# Fitting a minibinder to a BrnT family toxin

The surface in question belongs to a bacterial BrnT family toxin. It spans several strands, their adjoining loops and nearby helices, and mixes aromatic and aliphatic side chains with charged ones. The binder is a helical miniprotein of 94 residues. All structures and binding effects described here are computed, and none has been measured at the bench.

Target sequence: MQLAWDPKKAAYNLRKHGVSFKEAATVFGDPFTVTFGDPDHSTEENRYLTIGRSENQSMLIVVHADRGEEVRIISARRATPRERRFYEEKEQT

Starting binder: DEELDREIKEAIDKVFSIAEEIVEVMKKLGFSDKEVKEYLAKYGNLGSKELFKRNYQIVMNSGESEKEIRRGLRRLRRLTRKLRKALRELRALQ

Computed backbone of the complex, before any changes:
Amino acid sequence: MQLAWDPKKAAYNLRKHGVSFKEAATVFGDPFTVTFGDPDHSTEENRYLTIGRSENQSMLIVVHADRGEEVRIISARRATPRERRFYEEKEQT
Amino acid sequence: DEELDREIKEAIDKVFSIAEEIVEVMKKLGFSDKEVKEYLAKYGNLGSKELFKRNYQIVMNSGESEKEIRRGLRRLRRLTRKLRKALRELRALQ
């Protein structure tokens, strides 16, 4: 897996959400992530929504696009309490 | 802009709301947590025939009555269509 992002989007995301894309990238090392998306259909670039823990134990929502083995981070933010509970229920199993 | 950011947040909230209902239905039908996770990542965009063919085999091993299985599968189909719509709406905003 190769991680990438647009530096301008990363700077915007840090100002707006207080989350760096460097930290967001560490979410993909979490074995308990839950991902929503359309991996099978129609385009070379599918977009996904992933919830998981960063290396700093922050619960993050990461929007990303996949093309082959490249994963491009589009946005990231801290999870709401509802989203955190969703992940925590899956993590217990 | 502020309106677009609000729309993105609302779209993500909708995805999670629908996902919570799917998890509830699949647990009642006897699916494992691994199967639920794979379903959310993979089957939210698959055609209904393939979805129900695989899920039917799993559910028949659960011991539930045929009536309850059929009811659960119909609800799962409806929720899956809603999830796909919500994900397409989120995609369109970005």
């Amino acid at each position: 897996m190769q991680l990438a992002w647009d530096p301008k989007k990363a700077a915007y995301n840090l100002r707006k959400h207080g989350v760096s894309f460097k930290e967001a990238a560490t979410v993909f090392g979490d074995p308990f992530t839950v991902t929503f998306g359309d991996p099978d259909h129609s385009t070379e670039e599918n977009r996904y929504l992933t919830i998981g823990r960063s290396e700093n134990q922050s619960m993050l929502i990461v929007v990303h696009a996949d093309r082959g083995e490249e994963v491009r981070i589009i946005s990231a933010r801290r999870a709401t309490p509802r989203e955190r509970r969703f992940y925590e229920e899956k993590e217990q199993t | 802009d502020e309106e677009l950011d609000r729309e993105i947040k609302e779209a993500i909230d909708k995805v999670f709301s629908i996902a919570e209902e799917i998890v509830e239905v699949m647990k009642k039908l006897g699916f494992s947590d691994k199967e639920v996770k794979e379903y959310l990542a993979k089957y939210g965009n698959l055609g209904s025939k393939e979805l129900f063919k695989r899920n039917y085999q799993i559910v028949m091993n659960s011991g539930e009555s045929e009536k309850e299985i059929r009811r659960g599968l119909r609800r799962l189909r409806r929720l899956t269509r809603k999830l796909r719509k919500a994900l397409r709406e989120l995609r369109a905003l970005q």

Each design is made from the best so far, the incumbent, and compared with it. The starting binder cannot be placed on the target with confidence.

## 1. S17->E and A41->K

With S17->E and A41->K, the design comes out far ahead in the prediction and becomes the incumbent. The binder now has a defined seat. In helix 1, E17 rests against target R82, a suitable charge partner. In helix 2, K41 touches target T35 and Y48 and forms a backbone-to-backbone hydrogen bond with T35. The substitutions arrive together, so neither can claim the credit.

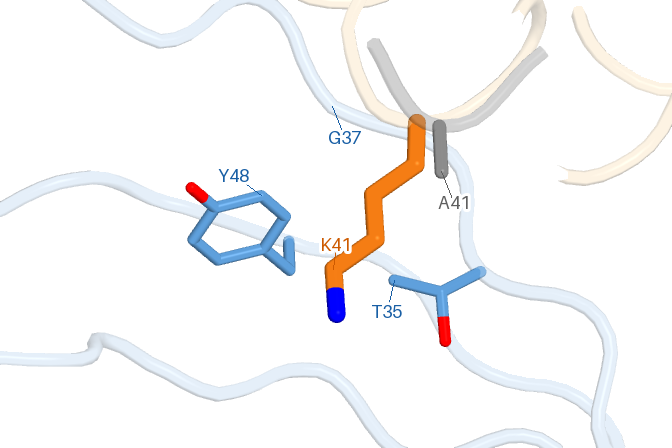
A41->K beside target T35, G37 and Y48, with the old side chain gray, the new one orange and target residues blue. Only one of the repeated predictions is pictured each time, with dashes for its possible hydrogen bonds; the discussion ignores those that don't recur across predictions.

## 2. L87->P and Q94->M

L87->P with Q94->M is predicted to diminish binding, and both are dropped. In helix 4, L87 lies against target F36 and G37, whereas proline trades F36 for R47 and Y48. The binder's terminal residue leaves target V63 and only grazes other residues. The whole binder shifts, gaining some contacts but parting its F16 from target I51, perhaps because proline distorts the helix.

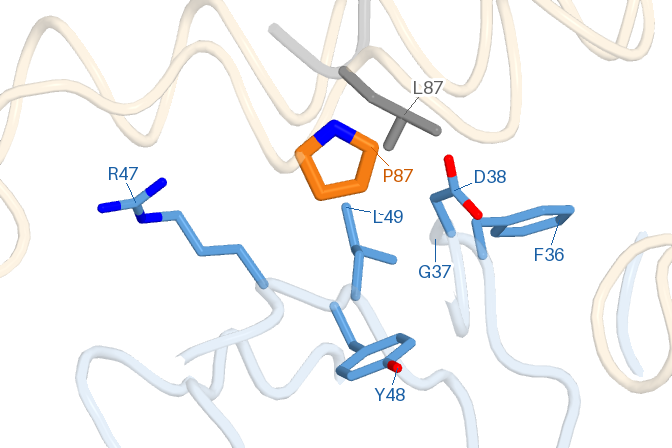
L87->P with target F36, G37, D38, R47, Y48 and L49.

## 3. F16->V

F16->V falls far behind the incumbent in the prediction. From helix 1, the phenylalanine reaches target F36, I51, I61, E83 and F86, while valine meets only R82 and F86. The short, branched side chain probably leaves a largely hydrophobic pocket unfilled.

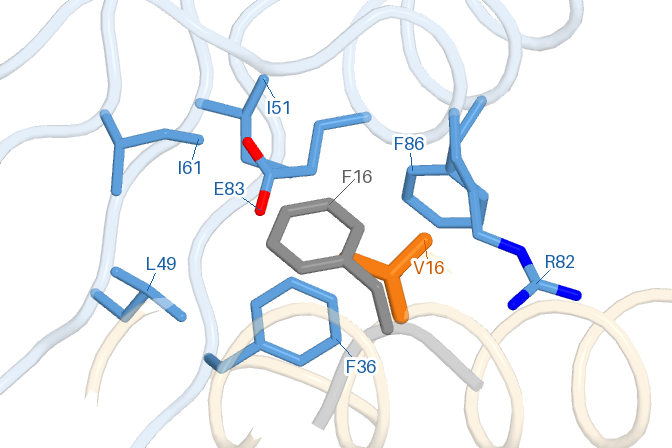
F16->V among target F36, I51, I61, R82, E83 and F86.

## 4. V15->I and V36->I

Together, V15->I and V36->I are predicted to boost binding, and both are carried forward. In helix 1, I15 keeps valine's contact with target F36 and extends to L49. Binder V23 also picks up target K90. Position 36, in helix 2, has no lasting contact before or after. Fuller hydrophobic packing by I15 is the likelier explanation, though it is not tested alone.

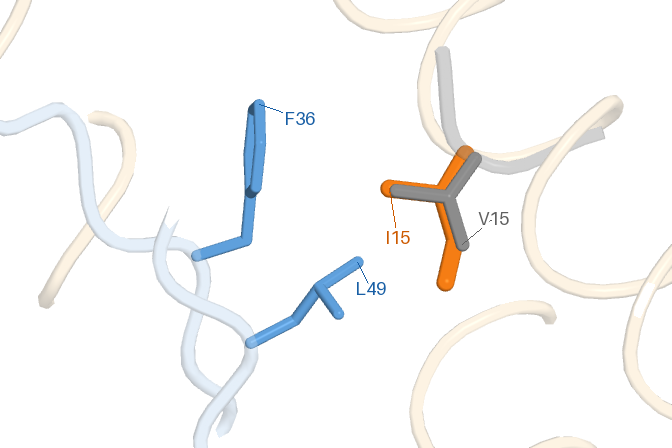
V15->I next to target F36 and L49.

## 5. L87->N

The prediction puts L87->N far behind. Leucine in the incumbent covers target F36, G37 and D38, and with asparagine the binder has no reliable placement. The side chains are similar in size, which suggests that a polar amide is a poor replacement for hydrocarbon beside the target's aromatic ring.

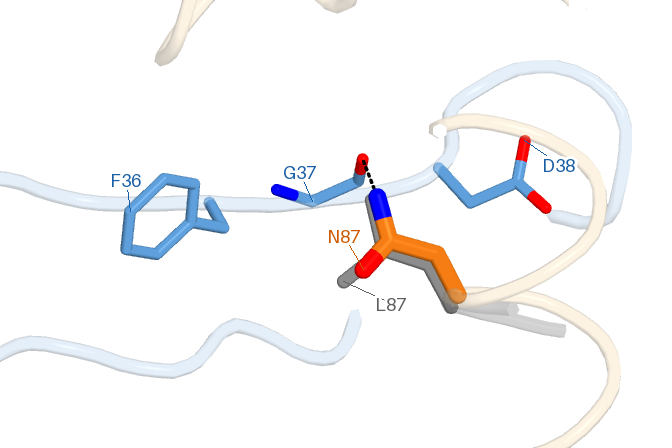
L87->N with target F36, G37 and D38.

## 6. D5->E and D33->L

D5->E with D33->L leaves predicted binding about level, so the incumbent stays. In helix 1, E5 still touches target K16 but lacks aspartate's salt bridge. In helix 2, L33 merely leans on target K90, where D33 has a salt bridge to it and a hydrogen bond to target T93. These polar links may be worth little, as is common when water competes, or the new packing may offset their loss.

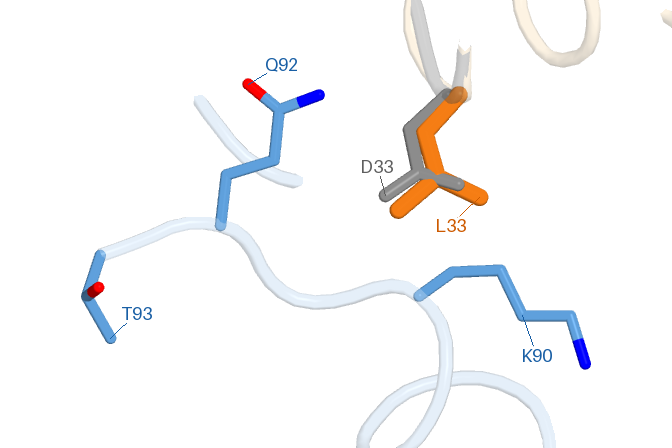
D33->L near target K90, Q92 and T93.

## 7. Y43->F

Y43->F is predicted to diminish binding sharply. The tyrosine, in a binder loop, lies along target G37, D38 and P39 and hydrogen-bonds to the G37 backbone. Phenylalanine lacks only the hydroxyl, yet no convincing complex forms. That points to the hydrogen bond as more valuable than the ring's packing.

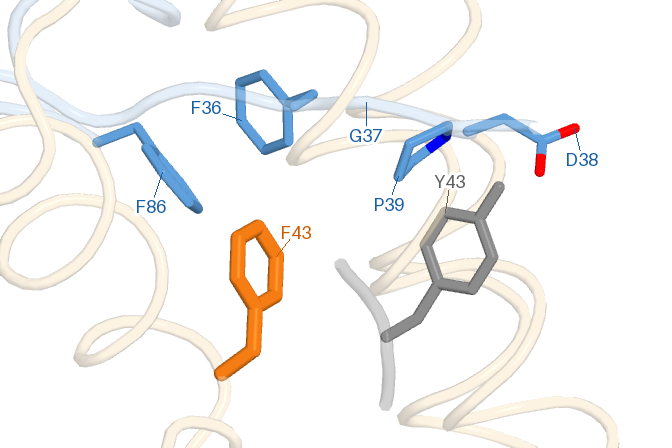
Y43->F laid onto the earlier design's pose, with target F36, G37, D38, P39 and F86.

## 8. I36->Q

I36->Q makes no appreciable difference in the prediction and is not kept. Glutamine hydrogen-bonds to target K90 where isoleucine has no steady partner, and binder L40 gains a contact with target F86. The added contacts bring no evident benefit, so this position seems peripheral.

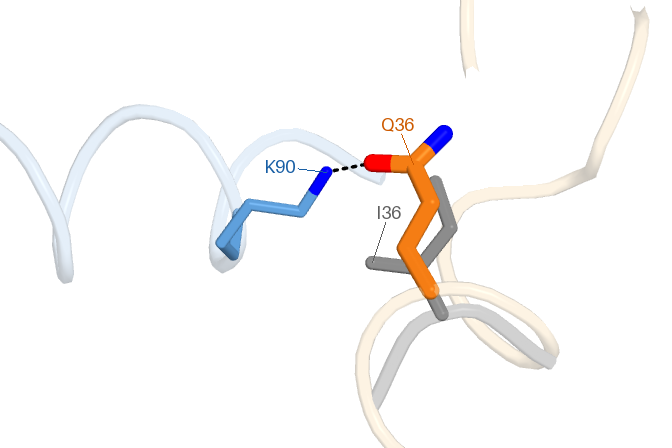
I36->Q beside target K90.

## 9. A19->Y and K37->I

The design carrying A19->Y and K37->I comes out far behind in the prediction, with no dependable binding mode. In the incumbent, A19 of helix 1 sits against target F36 and F86, while K37 of helix 2 only brushes target P31 through T35. Tyrosine may be too bulky for alanine's space, but the other substitution could share the blame.

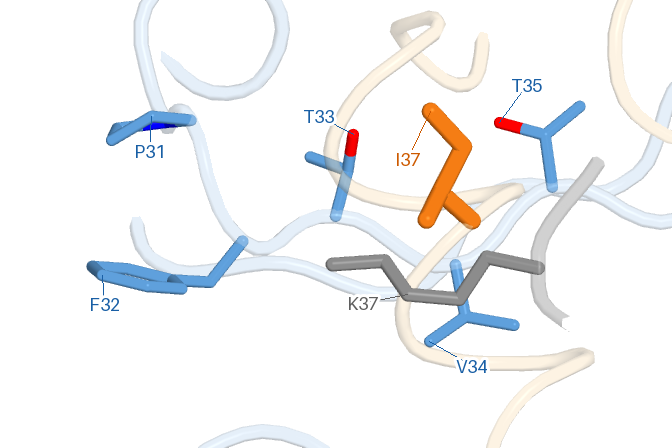
K37->I superposed on the earlier design's pose, alongside target P31 through T35.

## 10. F16->I and Y43->F

Combining F16->I with Y43->F greatly diminishes predicted binding, and the binder's position becomes uncertain. The pair removes both the ring that fills the pocket around target I51 and I61 and the hydroxyl near target G37. Y43->F already costs heavily alone, so this says little about isoleucine.

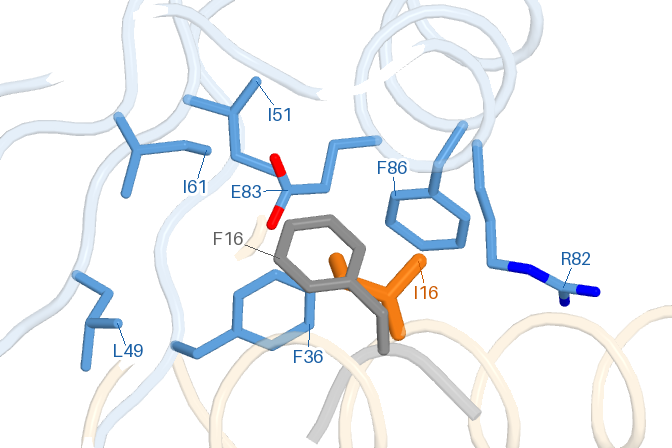
F16->I with target F36, I51, I61, E83 and F86.

## 11. Y43->K

Y43->K lands far behind the incumbent in the prediction. Lysine leaves the target's G37 to P39 loop and hydrogen-bonds to target Y48 instead. Binder L40 loses its backbone hydrogen bond to target G37, and binder K41 loses touch with Y48. New contacts, including a salt bridge from binder E2 to target K16, apparently cannot make up for releasing the loop.

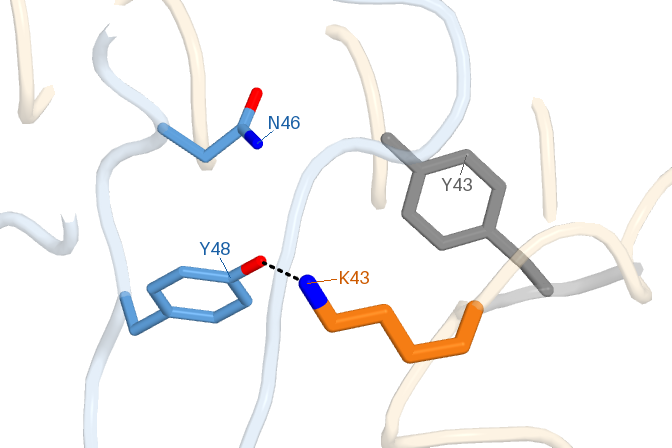
Y43->K near target N46 and Y48, with the old binder laid onto the new pose.

## 12. F16->I

On its own, F16->I is predicted to diminish binding by a wide margin. Isoleucine retains target F36, E83 and F86 and adds R82, but like valine it misses I51 and I61. Binder K41 also slips off target Y48. Hydrophobicity seems insufficient without the reach and flat shape of the ring.

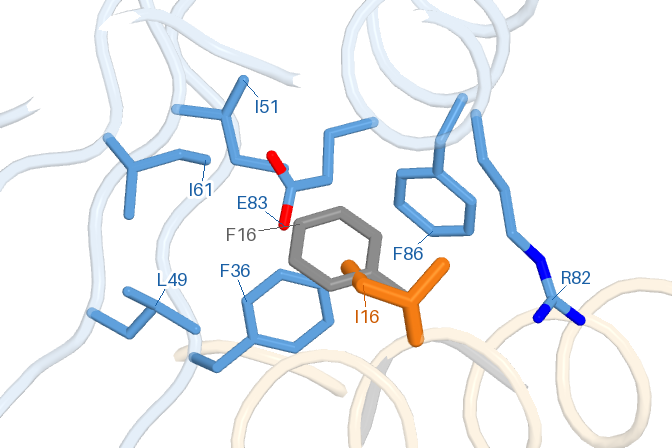
F16->I among target F36, I51, I61, R82, E83 and F86.

## 13. E20->M and L40->F

E20->M and L40->F together put the design far behind in the prediction, and it no longer docks convincingly. E20, in helix 1, touches target F86 and forms a salt bridge with R82 that methionine cannot make. L40, in helix 2, contacts target F36 and bonds through its backbone to G37, an arrangement a larger ring might crowd. Either change could be responsible.

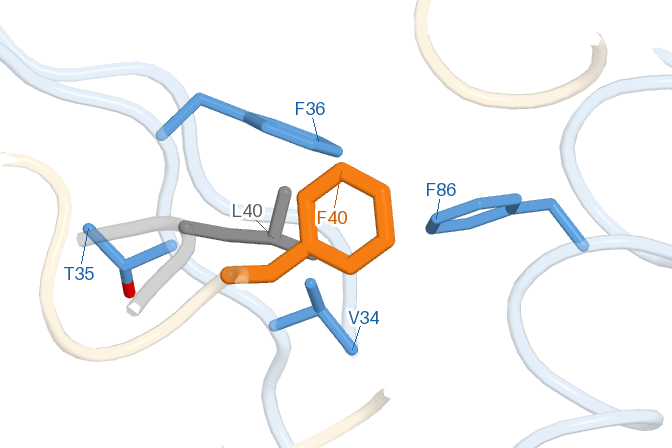
L40->F with target V34, T35, F36 and F86.

## 14. F16->M and E20->D

Predicted binding diminishes steeply with F16->M and E20->D, and no trustworthy pose emerges. Methionine offers the pocket around target I51 a flexible chain in place of a rigid ring. Aspartate keeps the charge but may be too short to pair with target R82. The two effects cannot be separated here.

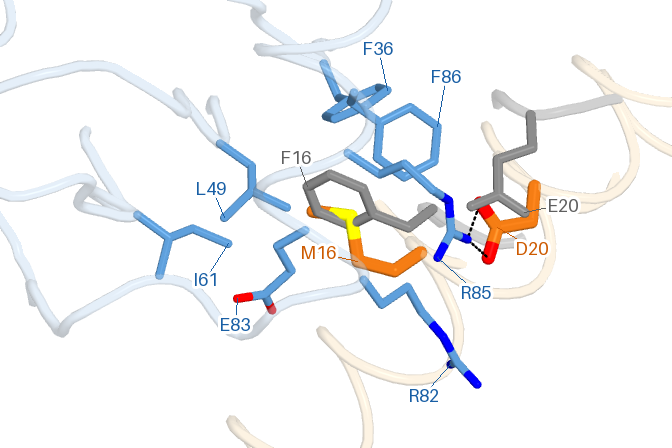
F16->M and E20->D near target F36, I61, R82, E83 and F86.

## 15. F16->Y and R88->K

The pair F16->Y and R88->K trails far behind in the prediction, leaving the binder without a settled position. Tyrosine would bring a hydroxyl into the mostly nonpolar pocket. In helix 4, R88 forms a salt bridge with target D38, whose geometry lysine may not reproduce. The hydroxyl is a plausible culprit, but is not tested separately.

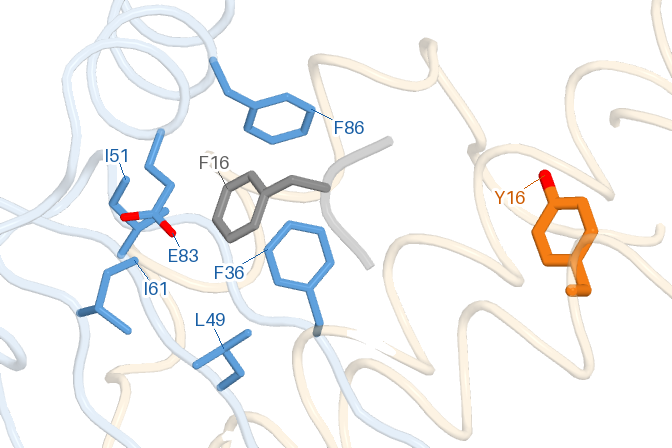
F16->Y placed on the earlier design's pose, among target F36, I51, I61, E83 and F86.

## 16. I15->R and Y43->I

I15->R with Y43->I is predicted to diminish binding severely, and the complex is poorly defined. Arginine puts a charge where I15 meets the hydrophobic target residues F36 and L49. Isoleucine at binder position 43 has no side-chain group to hydrogen-bond with target G37. Both could contribute.

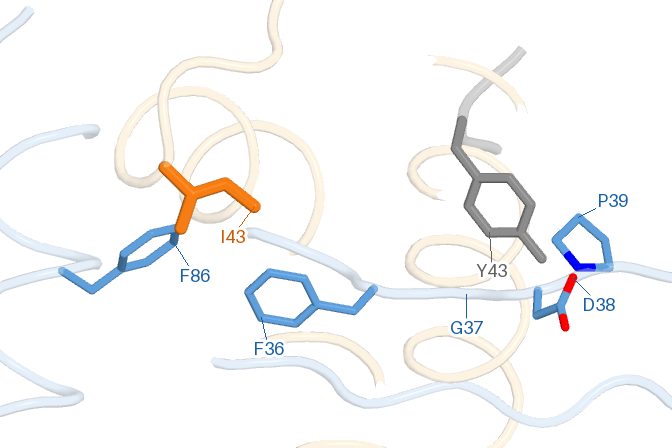
Y43->I overlaid on the earlier design's pose, with target F36, G37, D38, P39 and F86.

## 17. F16->H

With F16->H, the design comes out far behind in the prediction and cannot be placed reliably. Histidine keeps a flat ring, but a smaller and more polar one, which probably suits target F36, I51, I61 and F86 poorly.

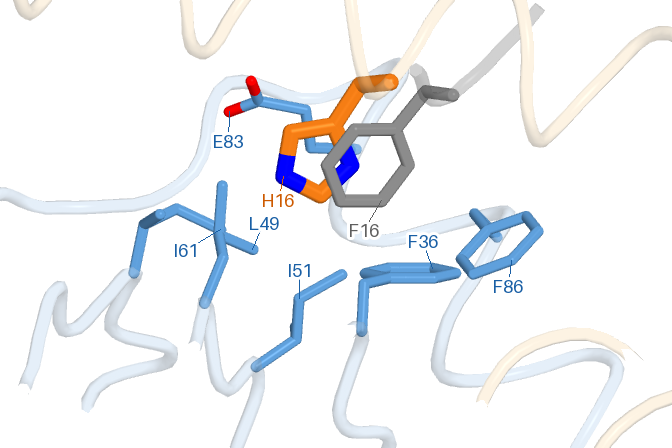
F16->H among target F36, L49, I51, I61, E83 and F86.

## 18. Y43->G

Y43->G comes out ahead in the prediction and becomes the incumbent. Glycine gives up tyrosine's packing along target G37 to P39, and binder L87 loses target D38, but G43 now hydrogen-bonds to G37 backbone to backbone. Glycine can adopt conformations that other residues find costly, which may let the loop make this bond directly. That reading fits phenylalanine, lysine and isoleucine too, since they offer neither tyrosine's hydroxyl nor glycine's freedom.

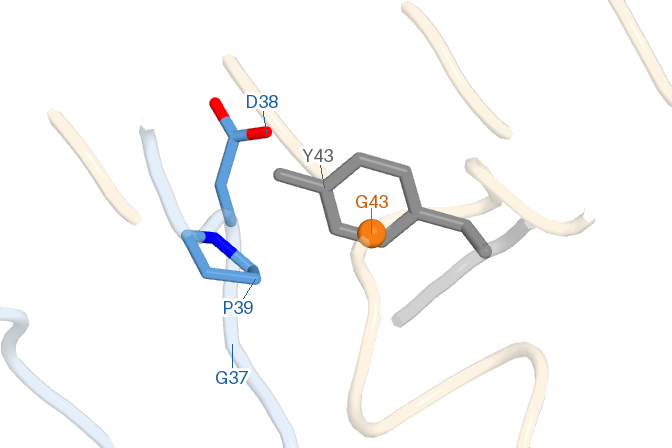
Y43->G beside target G37, D38 and P39.

## The best design

Design 18 is the best overall, far ahead of the start in the prediction and with a confidently modelled interface. It carries V15->I, S17->E, V36->I, A41->K and Y43->G.

Final binder: DEELDREIKEAIDKIFEIAEEIVEVMKKLGFSDKEIKEYLKKGGNLGSKELFKRNYQIVMNSGESEKEIRRGLRRLRRLTRKLRKALRELRALQ

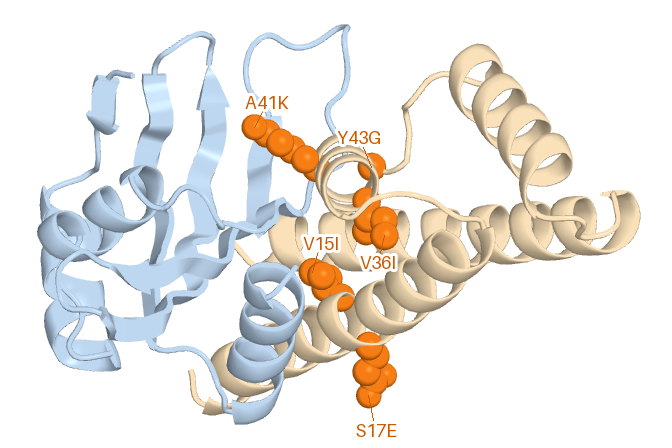
The final complex, with the target pale blue, the binder pale orange and side chains that differ from the start as orange spheres.

## What this target wants from a binder

The predictions favor close hydrophobic packing over target F36, L49, I51, I61 and F86. Binder F16 is central: valine, isoleucine and histidine each fall far behind, as do methionine and tyrosine in paired substitutions. Leucine is favored at binder position 87 over polar asparagine or, in a pair, proline. Nonpolar I15, small A19 and L40 round out the patch, though the evidence for them comes from combined changes.

The predictions also favor backbone hydrogen bonds, from binder K41 to target T35 and from binder L40 and G43 to target G37. Position 43 appears to need a residue that preserves the link to G37, with glycine preferred to tyrosine.

Around this core, complementary charges pair binder E20 with target R82 and binder R84 with target D38, while binder E17 rests against R82. None is tested in isolation. Binder positions 5, 33 and 36 look more forgiving. On these predictions, the things to avoid are shrinking F16, adding polarity or much bulk to the hydrophobic patch, putting proline in helix 4 and loosening the hold on target G37.